# Editing a Minibinder Against an M13-Type Metalloendopeptidase

The target was an M13-type metalloendopeptidase, possibly a single domain of it.

Target sequence: MLETASFDDQGREVDADNRLRDWWTVDDSAQFKVRADVLSSQYSAMEPLPGLHIKGDVTLGENIADLGGVTIALEAYHRSLFGLAAPVLDGFSGDQRFFLGWAQVWREKRREDNLRQMITTDVHSPATARVNGVVRNMDPWYHGFTVQPDQALFLAPDKRVRIW

Starting binder sequence: DEIKKLLREIFLEFFARFSKNPGLREILKKHKDSVLDSFMGALKALYRLLKGDEFDEEDDEFFDELYEFMRSKFEKIIQ

This is the structural model for those sequences.
Amino acid sequence: MLETASFDDQGREVDADNRLRDWWTVDDSAQFKVRADVLSSQYSAMEPLPGLHIKGDVTLGENIADLGGVTIALEAYHRSLFGLAAPVLDGFSGDQRFFLGWAQVWREKRREDNLRQMITTDVHSPATARVNGVVRNMDPWYHGFTVQPDQALFLAPDKRVRIW
Amino acid sequence: DEIKKLLREIFLEFFARFSKNPGLREILKKHKDSVLDSFMGALKALYRLLKGDEFDEEDDEFFDELYEFMRSKFEKIIQ
């Protein structure tokens, strides 16, 4: 690939994947760490049960994957509509139904969980924290449910993390 | 059929973002199973929304195959 033609708007050199990887190491790692630290702090501030705080540094990998995965899936859902508005079904918009589906995944998984396992392991966030910790970082959730600044889950727009 | 094709495309986009980001690759090295489980959850949420019905055995087989495909791709980039 030529630097100017394939690089102009892309900013890539020849052998882009290797050189992009080397180029990415210092500044991009620092920016990622800042975003990851903000996300870790959000989860650590959660108290899904009285006296039980999430250990955001322990669950960070899971929480990053949740947020990134749900973000990409919602973007793909919007692309699947080809510019058309999703139907309103049972009083819910397409975005609302998407976020309710995310919550439903964790209700089904929670029914399968052993209470002993939940108490004795710190690796997984509780189901409610996995739902709420993700959606509170996503602007479409705020619009879909008309979330107001005085609501408990509200994050100011500049505190919402976008990992990718 | 079209929905499953979309889910594969979503995975490839997710994979490309992980493979290009050193911080995400480090997360994958430490938490591969949790990352896979999380992304499968997002794909299932989308599939459930688009299908509108309960998952059948063919759907369960598809997600099992997709999980193994994803796991194989992630294992290659953490080496």

Every structure and binding effect described here was predicted by computation, and none was measured.

## Ser34 to Pro

The first design changed the binder's Ser34, in helix 3, which rested against the target's Glu62. Predicted binding was about the same, so the starting design remained the baseline. Proline kept that contact, suggesting the serine hydroxyl was dispensable.

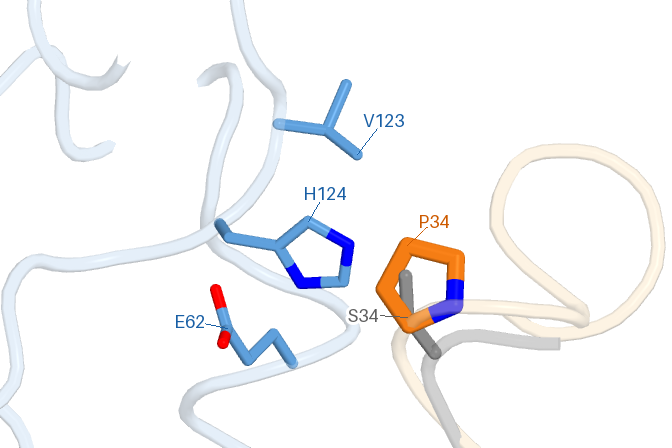
Ser34 to Pro beside target Glu62, Val123 and His124, with the old side chain gray, the new one orange and target residues blue. The close-ups each come from a single predicted structure, whose polar contacts are dashed; a bond that most other predictions lack is treated as absent in the text.

## Leu50 to Phe

Farther along helix 3, Leu50 lay against the target's Tyr77. Phenylalanine left predicted affinity essentially unchanged and was not kept. It also met Tyr77, so either large hydrophobic side chain apparently served.

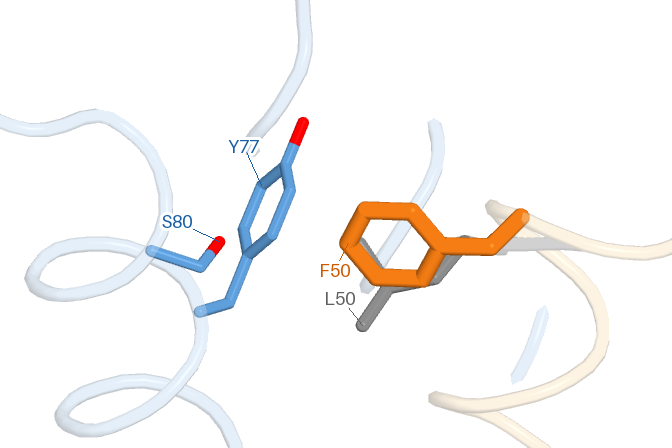
Leu50 to Phe near target Tyr77 and Ser80.

## Arg48 to Lys

Arg48, also in helix 3, formed a salt bridge with the target's Glu108. Lysine was expected neither to help nor to hurt, and the baseline stood. It lost the bridge and only grazed target Gln104, while binder Ala45 gained contact with target Trp102. The bridge was perhaps minor, or its loss was offset.

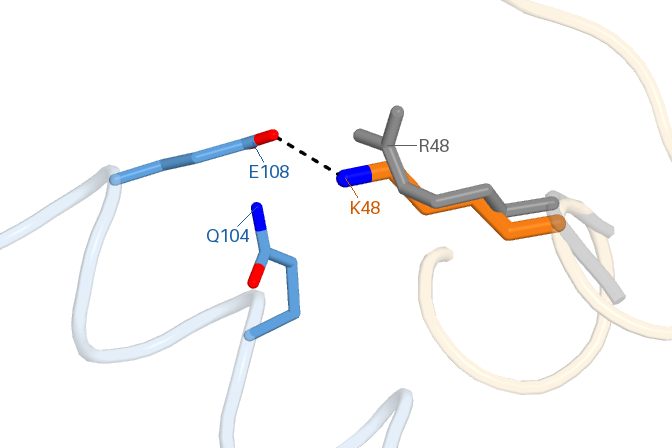
Arg48 to Lys with target Gln104 and Glu108.

## Pro22 to Arg

Pro22, in helix 2, leaned on the target's Trp24. Predicted binding held steady with arginine, which was not carried forward. Arginine also touched Trp24, plausibly because its long side chain can lie along an aromatic ring.

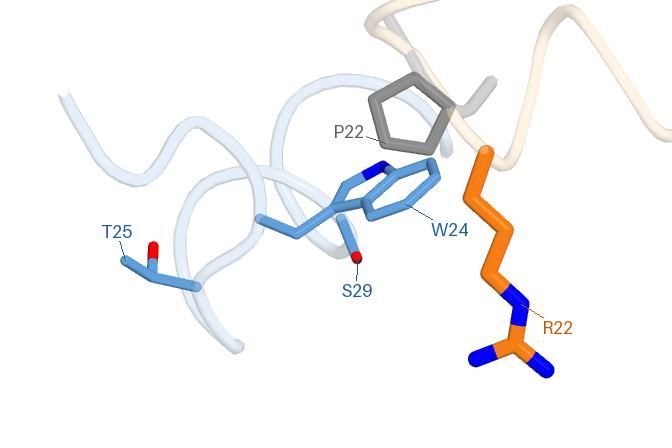
Pro22 to Arg near target Trp24, Thr25 and Ser29.

## Arg17 to Gln

In helix 1, Arg17 touched the target's Ile72 and Trp164 and formed a salt bridge with its Glu75. The edit made little difference to predicted affinity, and the baseline stayed. Glutamine retained only the Trp164 contact, while binder Phe14 reached target Ala65. Positive charge seemed optional here.

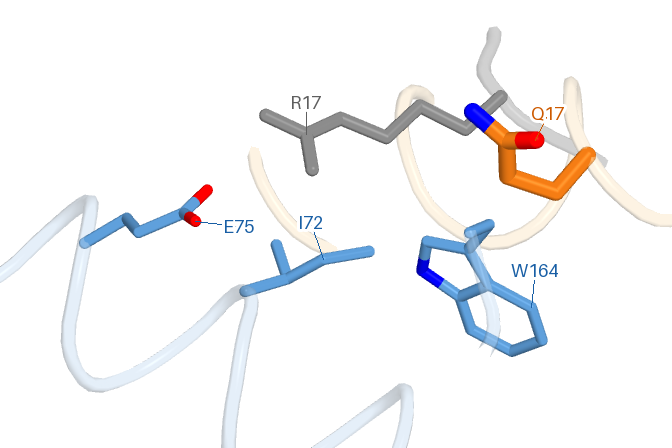
Arg17 to Gln among target Ile72, Glu75 and Trp164.

## Leu46 to Lys

Leu46, in helix 3, nestled among the target's Ala73, Tyr77 and Phe98. Lysine was predicted to diminish binding greatly and was dropped. It touched target Ala73, Ala76 and Tyr77 but missed Phe98. The binder shifted, losing contacts that included its Arg48 salt bridge. This hydrophobic patch probably could not accommodate a charge.

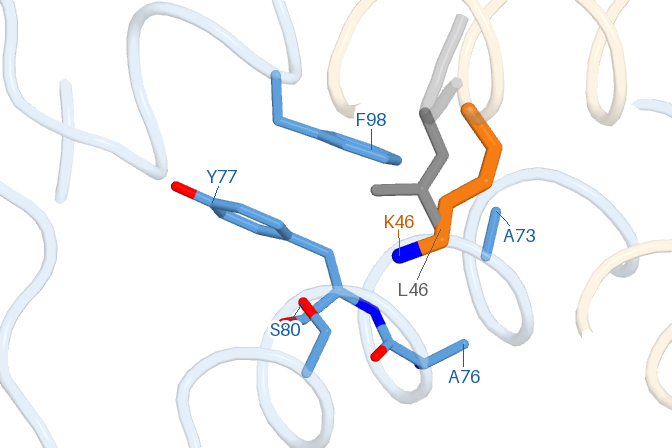
Leu46 to Lys with target Ala73, Ala76, Tyr77, Ser80 and Phe98.

## Arg17 to Glu

This design reversed the charge of Arg17, the helix 1 residue touching target Ile72, Glu75 and Trp164. Predicted binding was comparable to the baseline's, so arginine stayed. Like glutamine, glutamate kept only Trp164. The contact shared by all three side chains may have mattered more than their charge.

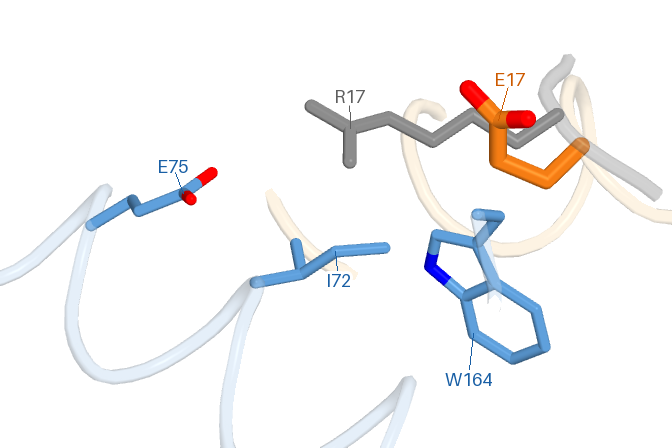
Arg17 to Glu among target Ile72, Glu75 and Trp164.

## Gly23 to His

Gly23, in helix 2, only brushed the target's Phe32. Histidine was predicted to boost binding, and this design became the baseline. The new ring settled against Phe32, likely covering aromatic surface that glycine had left open. Binder Phe14 and Leu24 also gained contacts with target Ala65 and Ile64, respectively, although binder His31 left target Gly61.

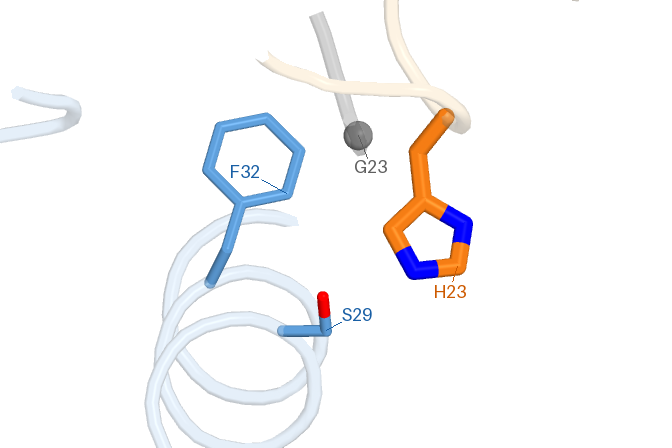
Gly23 to His beside target Ser29 and Phe32.

## Ser38 to Phe

Ser38, in helix 3, sat against the target's Ala65 and Asp66 and hydrogen-bonded to its Asp66 and Arg130. With phenylalanine, predicted affinity was far lower, and the edit was discarded. The ring touched target Asp66, Val70, Trp102, Trp106 and Arg130, but the hydrogen bonds vanished, and binder Phe14 lost target Trp164. Broader contact probably could not compensate for crowding polar groups and depriving them of a partner.

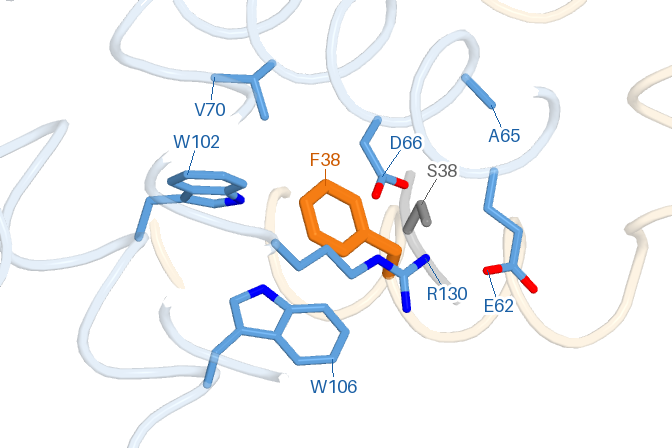
Ser38 to Phe with target Ala65, Asp66, Val70, Trp102, Trp106 and Arg130.

## Phe39 to Leu

Next along helix 3, Phe39 lay over the target's Gly69. Predicted binding was stronger with leucine, which joined His23 in the baseline. Leucine touched target Trp164 instead, and the binder shifted, bringing its Leu6 against target Ala76 and Ser80. The smaller side chain may have let the helices seat better, despite some lost contacts elsewhere.

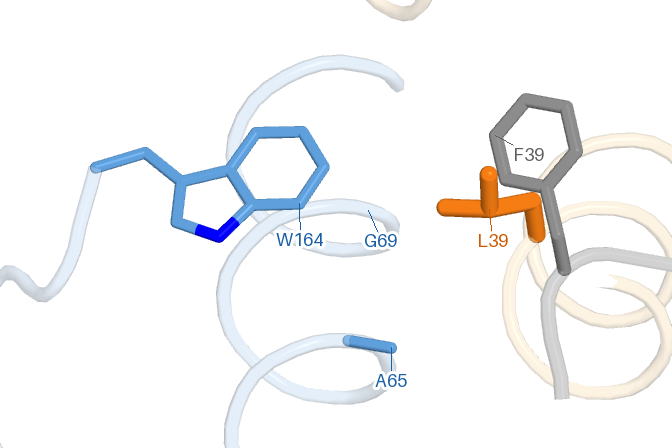
Phe39 to Leu near target Ala65, Gly69 and Trp164.

## Leu50 to Val

This design shortened Leu50, the helix 3 residue against target Tyr77. The edit was expected to hurt binding severely and was not kept. Valine made no lasting target contact, and binder Leu39 lost target Trp164. Since phenylalanine had been tolerated earlier, the position probably needed enough length to reach Tyr77. Valine's poorer fit to helices may also have contributed.

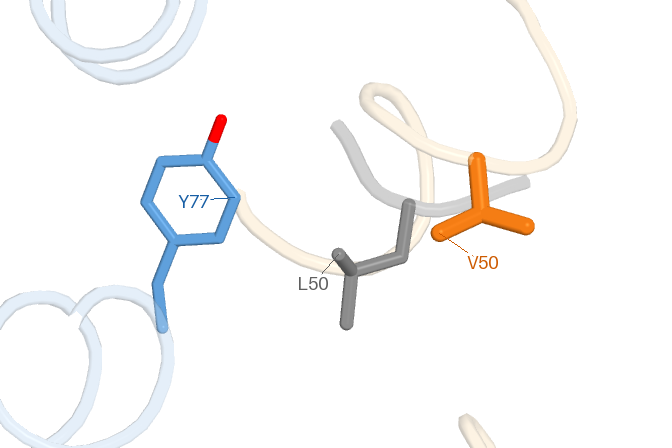
Leu50 to Val beside target Tyr77.

## Leu66 to Glu

Leu66, in helix 4, had no persistent contact with the target. Predicted affinity was lower with glutamate, so the baseline stood. Glutamate made no such contact either, but the binder shifted, and its Arg17 lost a hydrogen bond to the backbone of target Trp164. The charge may have disturbed the binder's own packing.

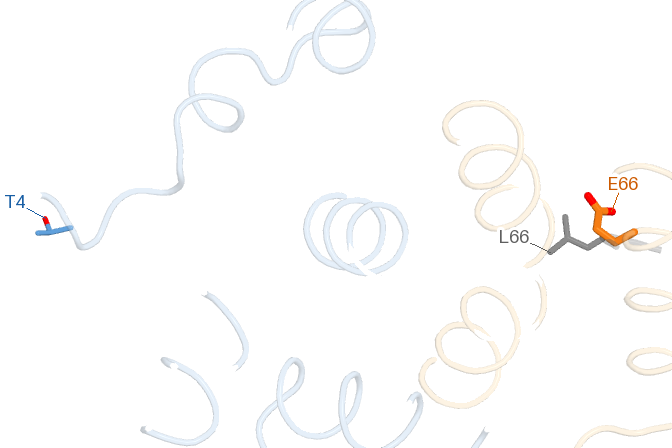
Leu66 to Glu with target Thr4.

## Phe15 to Lys

Phe15, in helix 1, also lacked a consistent target contact. Lysine had no appreciable effect on predicted binding and was not adopted. It found no partner on the target either, suggesting that this position contributed little to the interface.

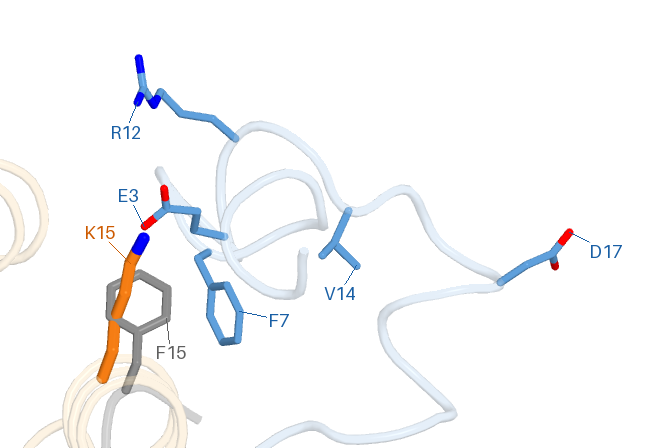
Phe15 to Lys with target Glu3, Phe7, Arg12, Val14 and Asp17.

## Lys73 to Leu

The binder's Lys73, in helix 4, did not reliably touch the target. Leucine was predicted to diminish binding, and lysine was retained. Leucine formed no stable contact, while binder Leu39 lost target Trp164 and binder Ile27 lost target Ile64. The contacts did not explain how these distant changes arose.

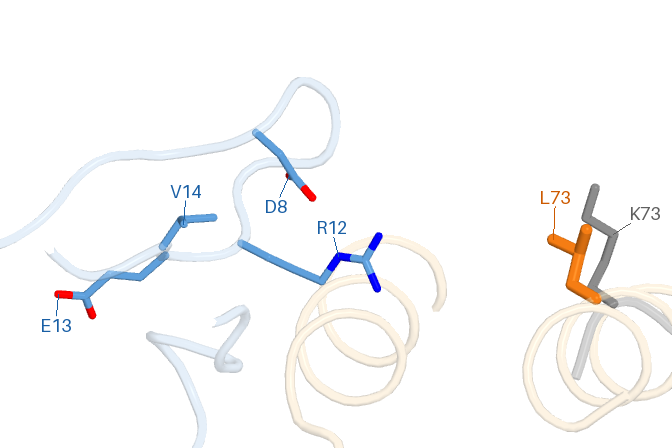
Lys73 to Leu with target Asp8, Arg12, Glu13 and Val14.

## Glu13 to Arg

The binder's Glu13, in helix 1, rested on the target's Ile72. Predicted binding was much weaker with arginine, leaving the baseline in place. Arginine kept Ile72 and formed a salt bridge with target Glu75, but also approached target Arg79. Binder Arg17 lost its hydrogen bond to target Trp164. Repulsion from Arg79 and the disturbed neighboring contacts may have outweighed the new bridge.

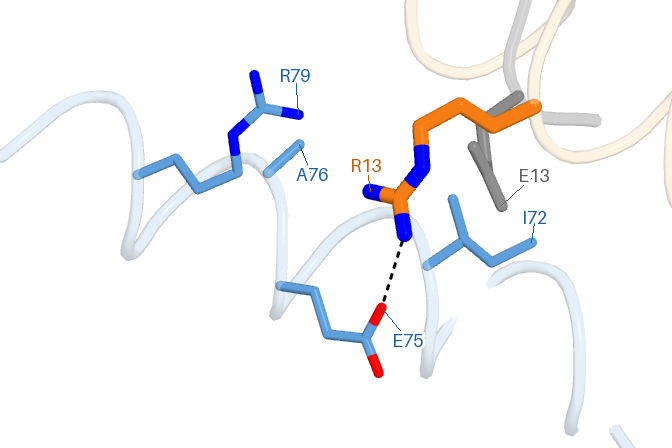
Glu13 to Arg among target Ile72, Glu75, Ala76 and Arg79.

## Arg8 to Tyr

Arg8, early in helix 1, lay against the target's Phe7. Tyrosine was expected to hurt binding and was set aside. It held no target contact, and binder Leu6 came away from target Ala76 and Ser80. Arginine's flexible chain perhaps reached Phe7 more easily than a rigid ring could.

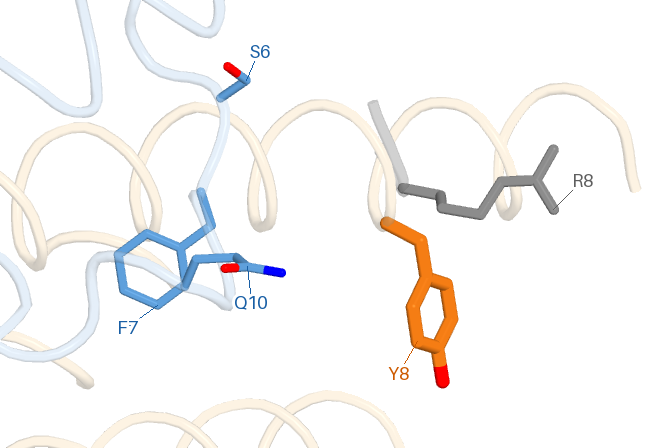
Arg8 to Tyr near target Ser6, Phe7 and Gln10.

## Phe69 to Trp

The binder's Phe69, in helix 4, also touched target Phe7. With tryptophan, predicted affinity was lower, and the edit was not kept. The larger ring lost Phe7 and the binder shifted, separating its Leu6 from target Ala76 and Ser80 and its Phe14 from target Trp164. Tryptophan was probably too bulky for this spot.

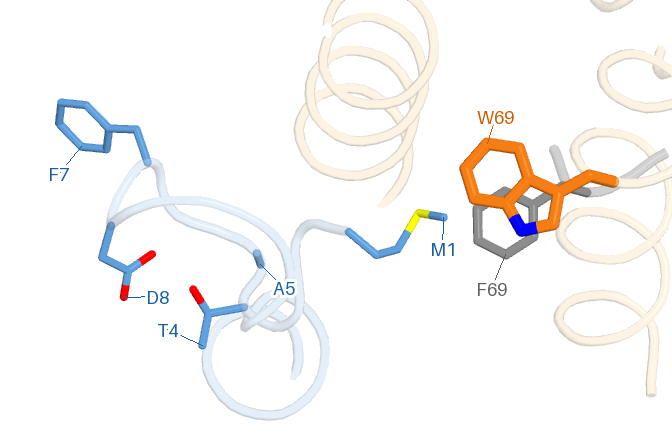
Phe69 to Trp with target Met1, Thr4, Ala5, Phe7 and Asp8.

## The final design

The best design carried Gly23 to His and Phe39 to Leu. Its predicted binding was far stronger than the starting design's, and its interface was modelled with confidence.

Final binder sequence: DEIKKLLREIFLEFFARFSKNPHLREILKKHKDSVLDSLMGALKALYRLLKGDEFDEEDDEFFDELYEFMRSKFEKIIQ

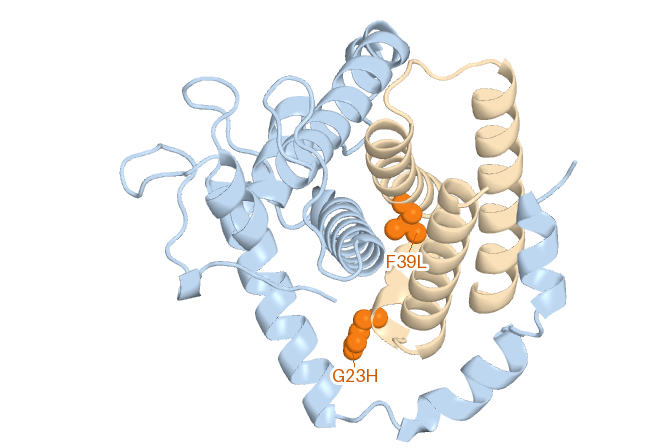
The whole final complex, with the target pale blue, the binder pale orange and the side chains that differ from the start as orange spheres.

## What this target wants

The predictions favored long hydrophobic side chains on helix 3: leucine at binder position 46 against target Tyr77 and Phe98, and leucine or phenylalanine at 50 against Tyr77. At 38 they favored a small hydrogen-bonding serine facing target Asp66 and Arg130. At 39 they preferred leucine to phenylalanine, joining binder Phe14, Phe18 and Leu24 around target Trp164.

Histidine was favored over glycine at binder position 23, where it finally touched target Trp24 and Phe32 and hydrogen-bonded to target Ser29. Binder Arg8 and Phe69 were best left against target Phe7, and Glu13 against target Ile72. Binder positions 15, 17, 22, 34 and 48 tolerated the substitutions tried.

The predictions argued most strongly against lysine at binder position 46, phenylalanine at 38, valine at 50 and arginine at 13. They also disfavored tyrosine at 8, tryptophan at 69 and, even without direct target contact, glutamate at 66 and leucine at 73.